Engineer: The target is small ribosomal subunit protein bS16 from Gammaproteobacteria: MVRIRLSRYGRKKLSSYRIVVISSKKPRNGKYIEKIGFFNPSINTNNIKNKLYINIDRIYFWKKKGASLSKRIPNLIKMYERSI

The starting binder is a nanobody: QLQLQESGPGLVKPSETLSLTCTVSGGSISDGLYYWGWIRQPPGKGLEWIGDIYYLGYTDYNPSLENRVTISVDTSKNQFSLKLSSVTAADTAVYYCAREDLDSDDDYGADVRGQGTLVTVSS

Backbone model:
Amino acid sequence: MVRIRLSRYGRKKLSSYRIVVISSKKPRNGKYIEKIGFFNPSINTNNIKNKLYINIDRIYFWKKKGASLSKRIPNLIKMYERSI
Amino acid sequence: QLQLQESGPGLVKPSETLSLTCTVSGGSISDGLYYWGWIRQPPGKGLEWIGDIYYLGYTDYNPSLENRVTISVDTSKNQFSLKLSSVTAADTAVYYCAREDLDSDDDYGADVRGQGTLVTVSS
Repeated sequence: MVRIRLSRYGRKKLSSYRIVVISSKKPRNGKYIEKIGFFNPSINTNNIKNKLYINIDRIYFWKKKGASLSKRIPNLIKMYERSI
Repeated sequence: QLQLQESGPGLVKPSETLSLTCTVSGGSISDGLYYWGWIRQPPGKGLEWIGDIYYLGYTDYNPSLENRVTISVDTSKNQFSLKLSSVTAADTAVYYCAREDLDSDDDYGADVRGQGTLVTVSS
């Protein structure tokens, strides 16, 4: 199955994230099918546009294909849509 | 070292608004790696996630409650709050505030939780 989730990278306490589409069969170090955005919460700004990007067209494409979403993904989509 | 403390009235009348505040000490509510949430446990039942807020004001709510819930944050006081309107006896529960990890797989995601405060809805 296919899942949209955050993929962490960077140092501890300075984490950055890719928003990725991944097969649920591939665990933590598996390759993702597609990168569809990023979230960098540690950037020193209160402007969410500098922290967050989501390719909305790719989100809806994968949702139509039956992809599941991890808990934070719906919230991040709302943040992003309100910022554009 | 981080501590969360719930405060607010322990008794609320039916149809009124339940209002709670969580005070954060030993850390900053403006830490972008965390969400700040509310959960509750009715007597004899499991935990129910109510919602959370990112320090920039973005909220997410349990769909079963979202028409009655408002969560807000006051970064200058290092506090966040819960308002639950139109309460009934079904809203009687122990209410907890919590710090939630950004990337937790757990629905509650809490890594730090307050002691909890009982709120009773009664005439």

Where does it sit?

Analyst: On a site rich in lysine and arginine. Binder CDR1 and CDR2 lie against the target helix bearing Arg72, Asn75, Lys78 and Met79, while CDR3 reaches target Tyr17, Phe39, Lys71 and Arg72. All structures and binding outcomes here are predictions from a modeled interface, not measurements. Numbering is sequential along each chain, without an antibody scheme, and every mutation is in the binder.

Engineer: Take tyrosine 55 to histidine with tyrosine 58 to leucine, in CDR2. Tyr55 hydrogen-bonds to target Asn46, and Tyr58 rests against target Ile48, Met79 and Arg82. What is the expected affinity change?

Analyst: A decrease. The variant has no reliable placement, so lost aromatic surface is only a possible reason.

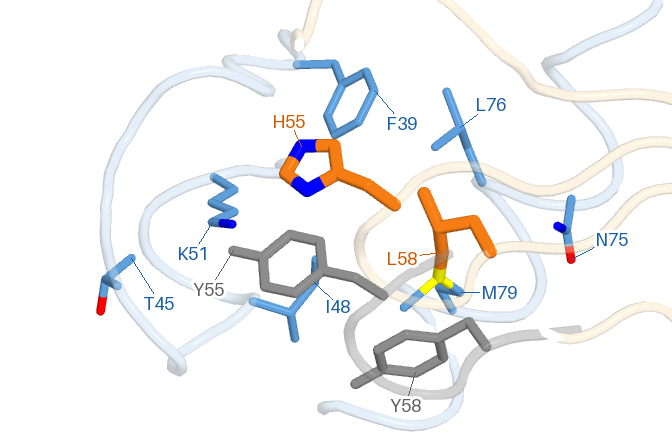
Tyrosine 55 to histidine and tyrosine 58 to leucine, with old side chains gray, new ones orange, and target residues including Ile48 and Met79 blue. Each close-up shows one of several predicted models, with close polar atoms joined by dashes; a bond that most other predictions lack is treated as absent in the text.

Engineer: Would I regret ordering tyrosine 35 to tryptophan with leucine 56 to histidine? In CDR1, Tyr35 touches target Arg72 and Met79 and hydrogen-bonds to Asn75. In CDR2, Leu56 meets target Asn46.

Analyst: Probably; predicted binding gets far worse. The new contacts are uncertain. Tryptophan may crowd the helix, but either mutation could be responsible.

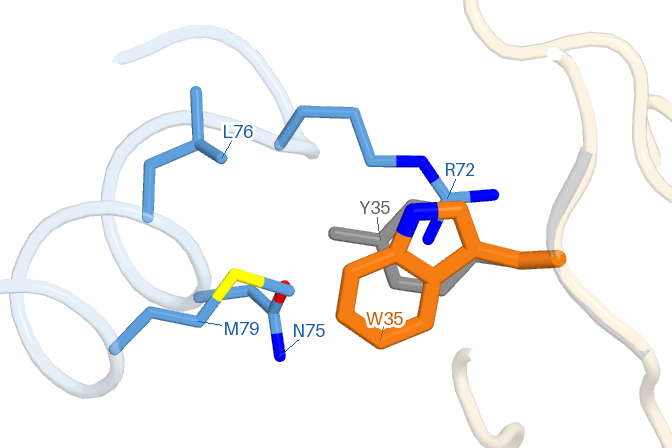
Tyrosine 35 to tryptophan, overlaid on the earlier pose beside target Arg72, Asn75 and Met79.

Engineer: In CDR3, Asp103 lies against target Tyr17 and hydrogen-bonds to it. Is aspartate 103 to leucine bad news?

Analyst: No, the prediction is neutral. Leucine touches target Leu6, Arg8 and Tyr17, perhaps making up for the lost hydrogen bond through packing.

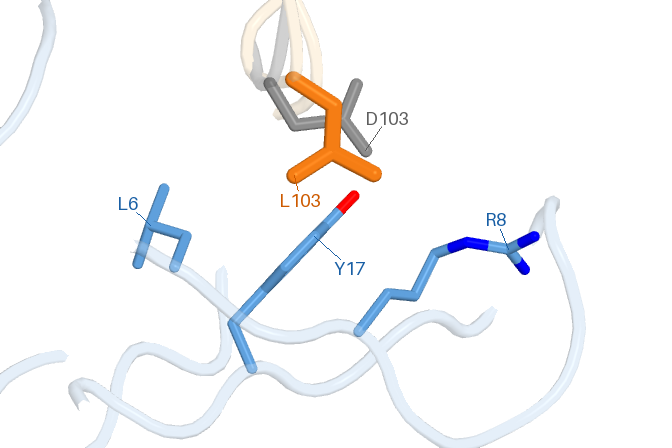
Aspartate 103 to leucine, with target Leu6, Arg8 and Tyr17.

Engineer: Suppose we change isoleucine 29 to valine and glutamate 100 to asparagine. Ile29 in CDR1 has no lasting target contact, while Glu100 in CDR3 forms a salt bridge with target Arg72. Which way would binding move?

Analyst: Probably nowhere; the prediction stays flat. Asn100 only grazes Arg72, suggesting that bridge is dispensable, though a new one between binder Asp52 and target Lys71 may compensate. The starting design remains the current lead.

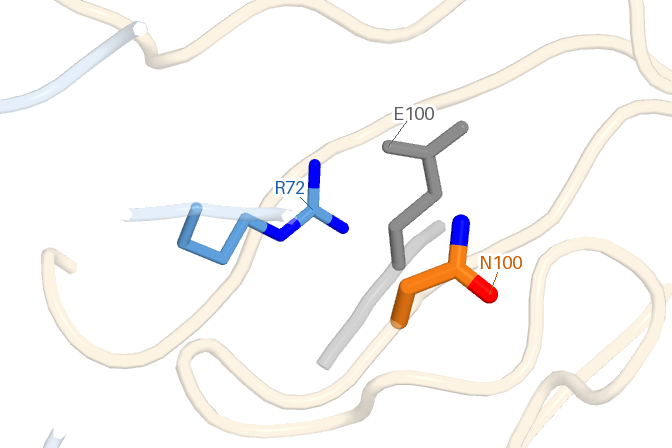
Glutamate 100 to asparagine, beside target Arg72.

Engineer: Binder Asp101 hydrogen-bonds through its backbone to target Arg72. What affinity change is expected from aspartate 101 to lysine?

Analyst: An increase, making this the current lead. The backbone bond persists, and target Lys78 trades its salt bridge with binder Asp60 for a backbone bond from binder Thr59. These contacts don't clearly explain the gain; removing an acid may ease repulsion within the very acidic CDR3.

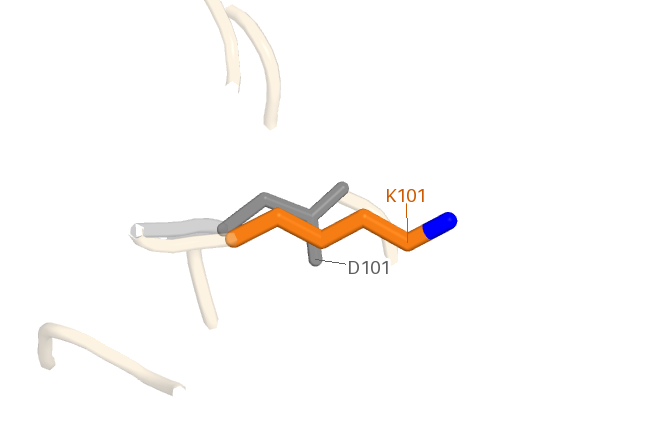
Aspartate 101 to lysine, with no target residue near enough to draw.

Engineer: Is aspartate 103 to tryptophan something I'd regret? It replaces the side chain bonded to target Tyr17.

Analyst: Probably; modeled binding falls sharply, and no dependable pose emerges. Since leucine is tolerated, the large ring is a likelier problem than the missing charge.

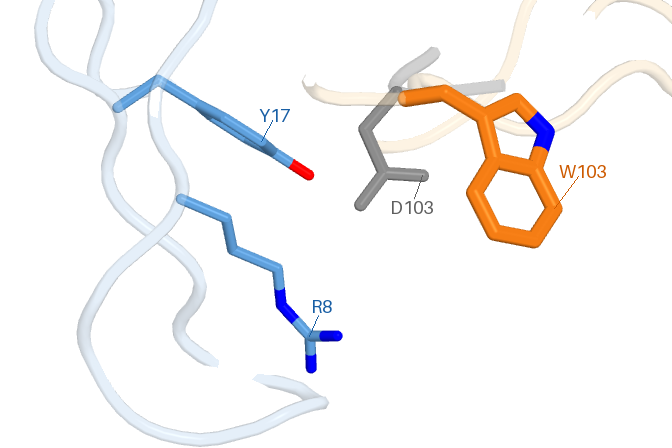
Aspartate 103 to tryptophan, with target Arg8 and Tyr17.

Engineer: Is isoleucine 29 to valine with lysine 101 to proline bad news? Ile29 has no regular target partner, and Lys101 makes the backbone bond to target Arg72.

Analyst: No, predicted binding is about the same, and neither is kept. Pro101 preserves that bond, suggesting the contact doesn't need lysine's charge.

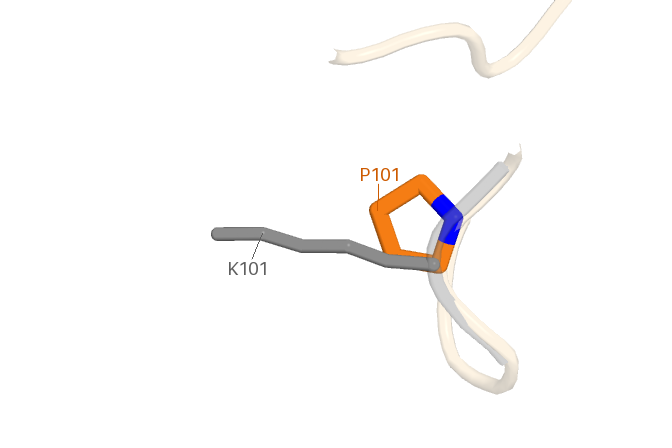
Lysine 101 to proline, with no target residue within drawing range.

Engineer: Suppose the current lead acquires tyrosine 58 to phenylalanine and aspartate 103 to glutamate. Tyr58 now touches target Met79 and Arg82, and Asp103 bonds to target Tyr17. Where does binding go?

Analyst: Upward in the prediction, and both carry forward. Phe58 adds contact with target Lys78, while Glu103 keeps the Tyr17 bond and forms a salt bridge with target Arg8. A less polar ring may suit the helix, and the longer acid reaches farther, but their contributions can't be separated.

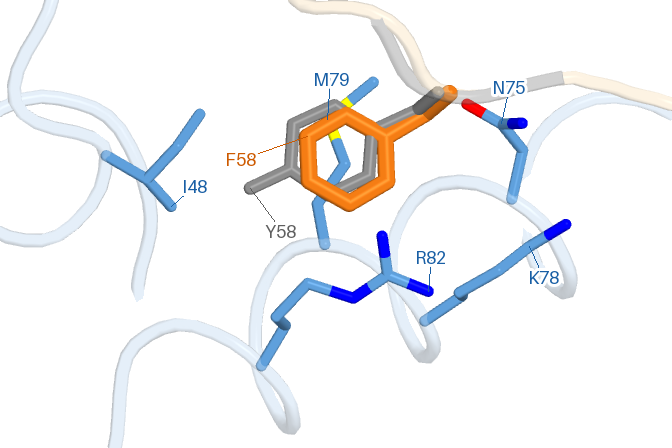
Tyrosine 58 to phenylalanine, with target Lys78, Met79 and Arg82.

Engineer: What is the expected affinity change for threonine 59 to proline with leucine 102 to methionine? Thr59's backbone bonds to target Asn75 and Lys78. Leu102 nestles among target Leu6, Tyr17 and Phe39, with a backbone bond to Arg72.

Analyst: An increase, so this becomes the current lead. Met102 keeps the same partners, and Pro59 keeps the Lys78 bond. Binder Phe58 gains a backbone bond to Asn75, and binder Asp60 regains its Lys78 bridge. Proline may steady CDR2, or flexible methionine may fit the hydrophobic patch better.

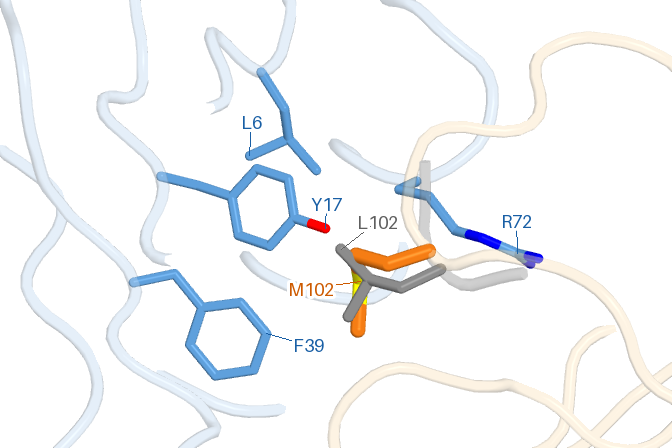
Leucine 102 to methionine, among target Leu6, Tyr17, Phe39 and Arg72.

Engineer: Would I regret leucine 33 to glutamine with aspartate 60 to glutamine? Leu33 in CDR1 touches target Lys13, Ser15 and Pro41. Asp60 in CDR2 hydrogen-bonds to target Asn75 and pairs with Lys78.

Analyst: Probably; computed binding gets worse. Gln33 bonds to Ser15 but gives up leucine's packing, and Gln60 only brushes the target. Either loss could account for it.

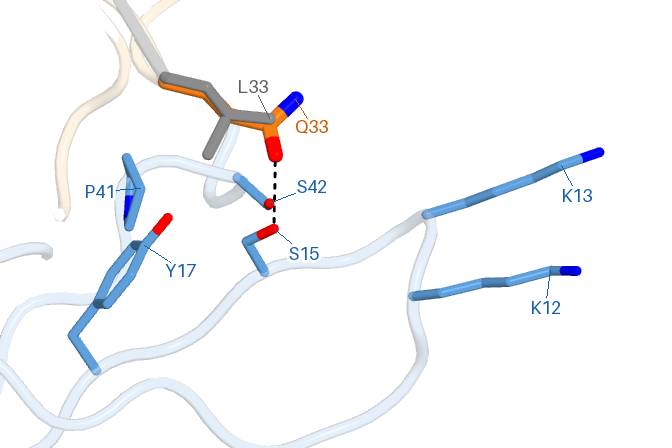
Leucine 33 to glutamine, near target Lys13, Ser15 and Pro41.

Engineer: Binder Tyr35 lies against target Arg72 and Asn75, hydrogen-bonding to the latter. Is tyrosine 35 to valine bad news?

Analyst: Yes, predicted binding suffers badly. Valine scarcely reaches Arg72. Binder Phe58 and Pro59 also lose contact with target Lys78, and binder Asp60 loses its Asn75 bond. The tyrosine probably both grips the helix and helps seat CDR2.

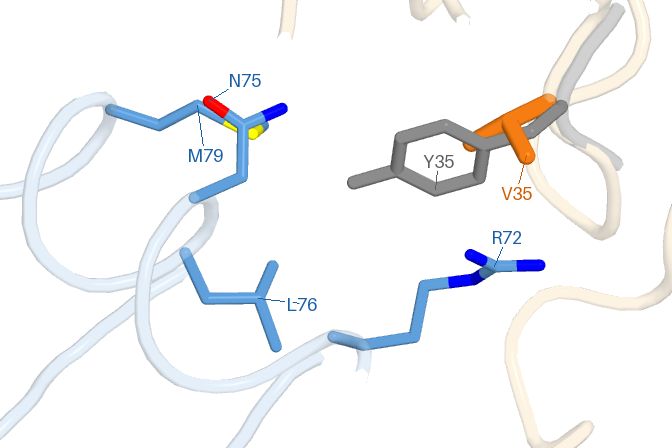
Tyrosine 35 to valine, with target Arg72, Asn75, Leu76 and Met79.

Engineer: Imagine glycine 32 to alanine with aspartate 60 to glutamate. Gly32 in CDR1 just grazes target Pro41, and Asp60 holds target Asn75 and Lys78. Which direction would binding move?

Analyst: Downward, by prediction. Ala32 settles against Pro41, but binder Leu33 loses target Ser15. Glu60 keeps the Lys78 bridge and loses Asn75. Preserving charge may not be enough, though alanine could also be responsible.

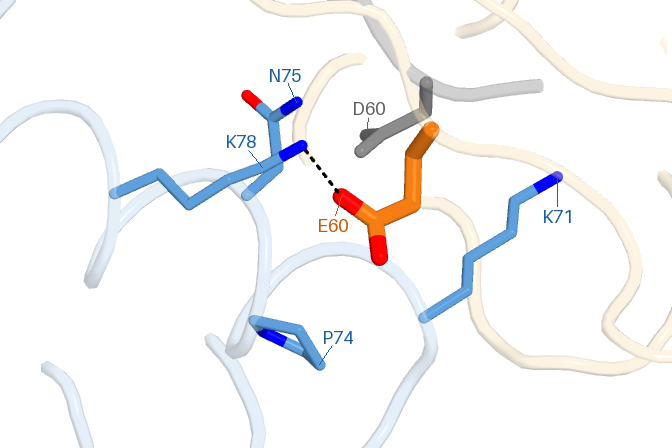
Aspartate 60 to glutamate, beside target Asn75 and Lys78.

Engineer: What affinity change is expected for tyrosine 55 to glutamine with phenylalanine 58 to tyrosine? Tyr55 bonds to target Asn46. Phe58 contacts target Ile48, Lys78, Met79 and Arg82, and its backbone bonds to Asn75.

Analyst: A large decrease. Gln55 merely skims target Lys51, and Tyr58 retains only Met79. The hydroxyl may fit poorly among these side chains, but losing the Asn46 bond could matter too.

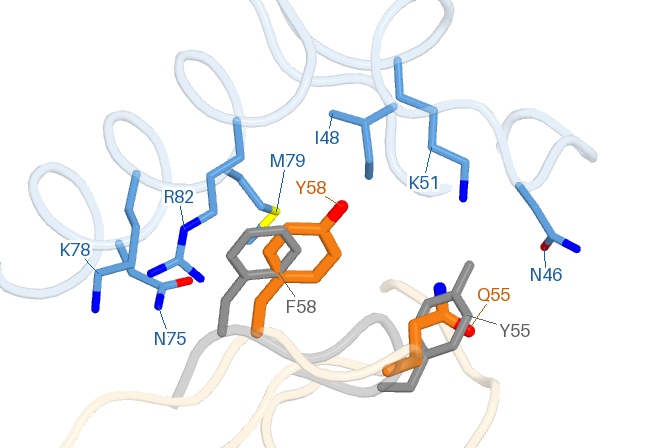
Tyrosine 55 to glutamine and phenylalanine 58 to tyrosine, with target Asn46, Lys51 and Met79.

Engineer: Would I regret ordering phenylalanine 58 to tryptophan with glutamate 100 to tryptophan? Phe58 has those same contacts, and Glu100 now pairs with target Lys71 and Arg72.

Analyst: Probably; modeled binding is far weaker. Trp58 loses target Ile48, Trp100 loses both salt bridges, and binder Asp60 lets go of target Asn75 and Lys78. The larger ring at 58 may displace its neighbors, though it isn't tested alone.

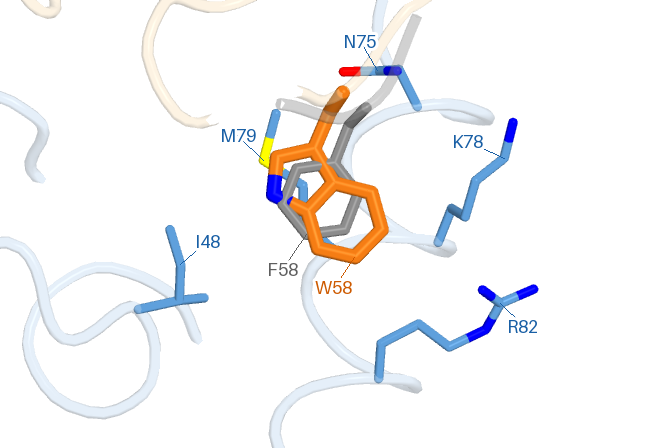
Phenylalanine 58 to tryptophan, with target Ile48, Lys78, Met79 and Arg82.

Engineer: Is glycine 32 to histidine bad news? The glycine makes only glancing contact with target Pro41.

Analyst: Yes, predicted binding suffers. His32 presses against target Pro41 and hydrogen-bonds to Ser42, but binder Leu33 loses target Ser15 and Pro41, and binder Tyr54 loses target Phe39. As with alanine, a side chain here seems to gain contacts at its neighbor's expense.

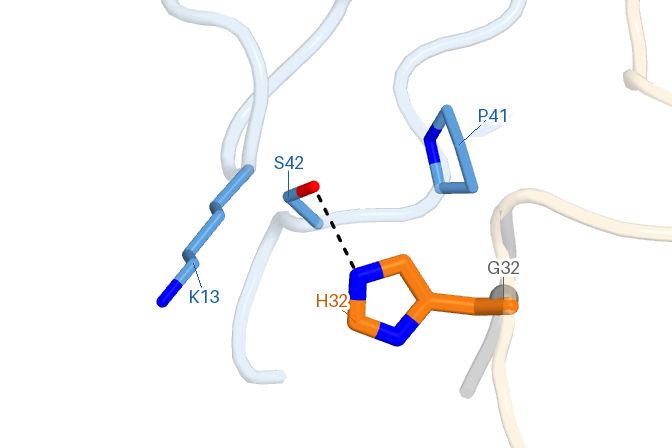
Glycine 32 to histidine, near target Lys13, Pro41 and Ser42.

Engineer: If the current lead acquires aspartate 60 to isoleucine, replacing the partner of target Asn75 and Lys78, where would binding move?

Analyst: Steeply downward in the prediction. Isoleucine touches target Pro74, Asn75 and Lys78 but supplies neither hydrogen bond nor salt bridge. Nonpolar contact apparently can't replace those interactions.

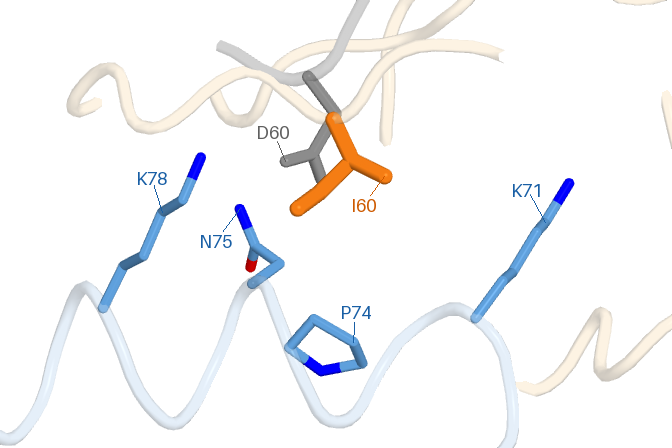
Aspartate 60 to isoleucine, with target Pro74, Asn75 and Lys78.

Engineer: What is the expected affinity change for glutamate 100 to tryptophan with aspartate 107 to lysine? Both CDR3 acids pair with target Lys71, and Glu100 also with target Arg72.

Analyst: None to speak of, so neither is kept. Trp100 hardly meets Arg72, Lys107 rests against Lys71, and binder Lys101 loses its backbone bond. A bridge from binder Glu103 to target Arg8 may compensate, but the contacts don't fully explain the tolerance. It does cast suspicion on Trp58 in the earlier double tryptophan variant.

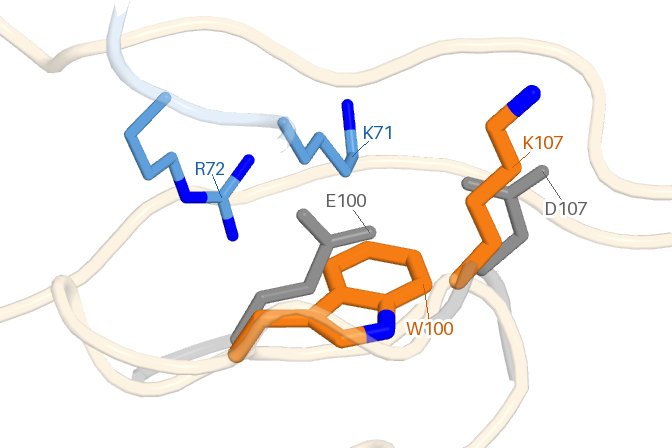
Glutamate 100 to tryptophan and aspartate 107 to lysine, with target Lys71 and Arg72.

Engineer: Which design is best overall?

Analyst: The one carrying tyrosine 58 to phenylalanine, threonine 59 to proline, aspartate 101 to lysine, leucine 102 to methionine and aspartate 103 to glutamate. It is predicted to bind far better than the start, with a confidently modeled interface. Its sequence is: QLQLQESGPGLVKPSETLSLTCTVSGGSISDGLYYWGWIRQPPGKGLEWIGDIYYLGFPDYNPSLENRVTISVDTSKNQFSLKLSSVTAADTAVYYCAREKMESDDDYGADVRGQGTLVTVSS

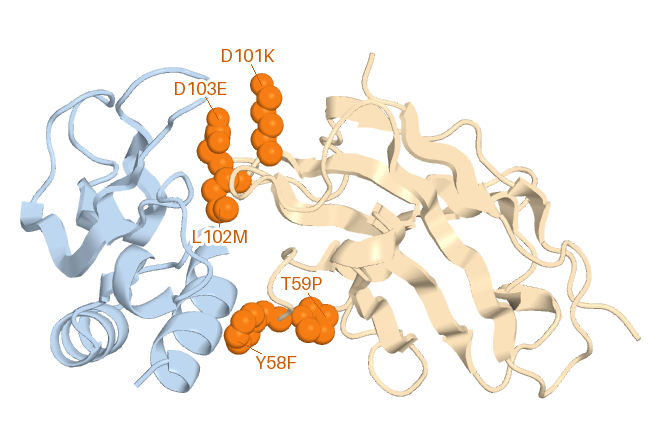
The final complex, with the target pale blue, the binder pale orange and the changed side chains as orange spheres.

Engineer: So what does this target want from a binder?

Analyst: Along the target helix, the predictions favor binder Tyr35 and Asp60, an aromatic ring and a short acid that both hydrogen-bond to target Asn75. Single mutations support each. They also favor a plain phenyl ring at binder 58 against target Ile48 and Met79, with binder Tyr55 and Pro59 nearby, though that evidence comes from paired mutations.

In CDR3, they favor a hydrophobic side chain at 102 for target Leu6, Tyr17 and Phe39, and a moderately sized one at 103, where the best design has glutamate. Binder 101 makes contact through its backbone and does better as lysine than aspartate. In CDR1, glycine at 32 seems to leave Leu33 room to pack.

The predictions argue against shrinking binder 35, making 60 nonpolar, enlarging 32 or placing tryptophan at 103, and less certainly against tryptophan at 35 or 58. Although the site is positively charged, acids aren't equally useful: binder Glu100 and Asp107 can be replaced together with little predicted change, while Asp60 is the one to preserve.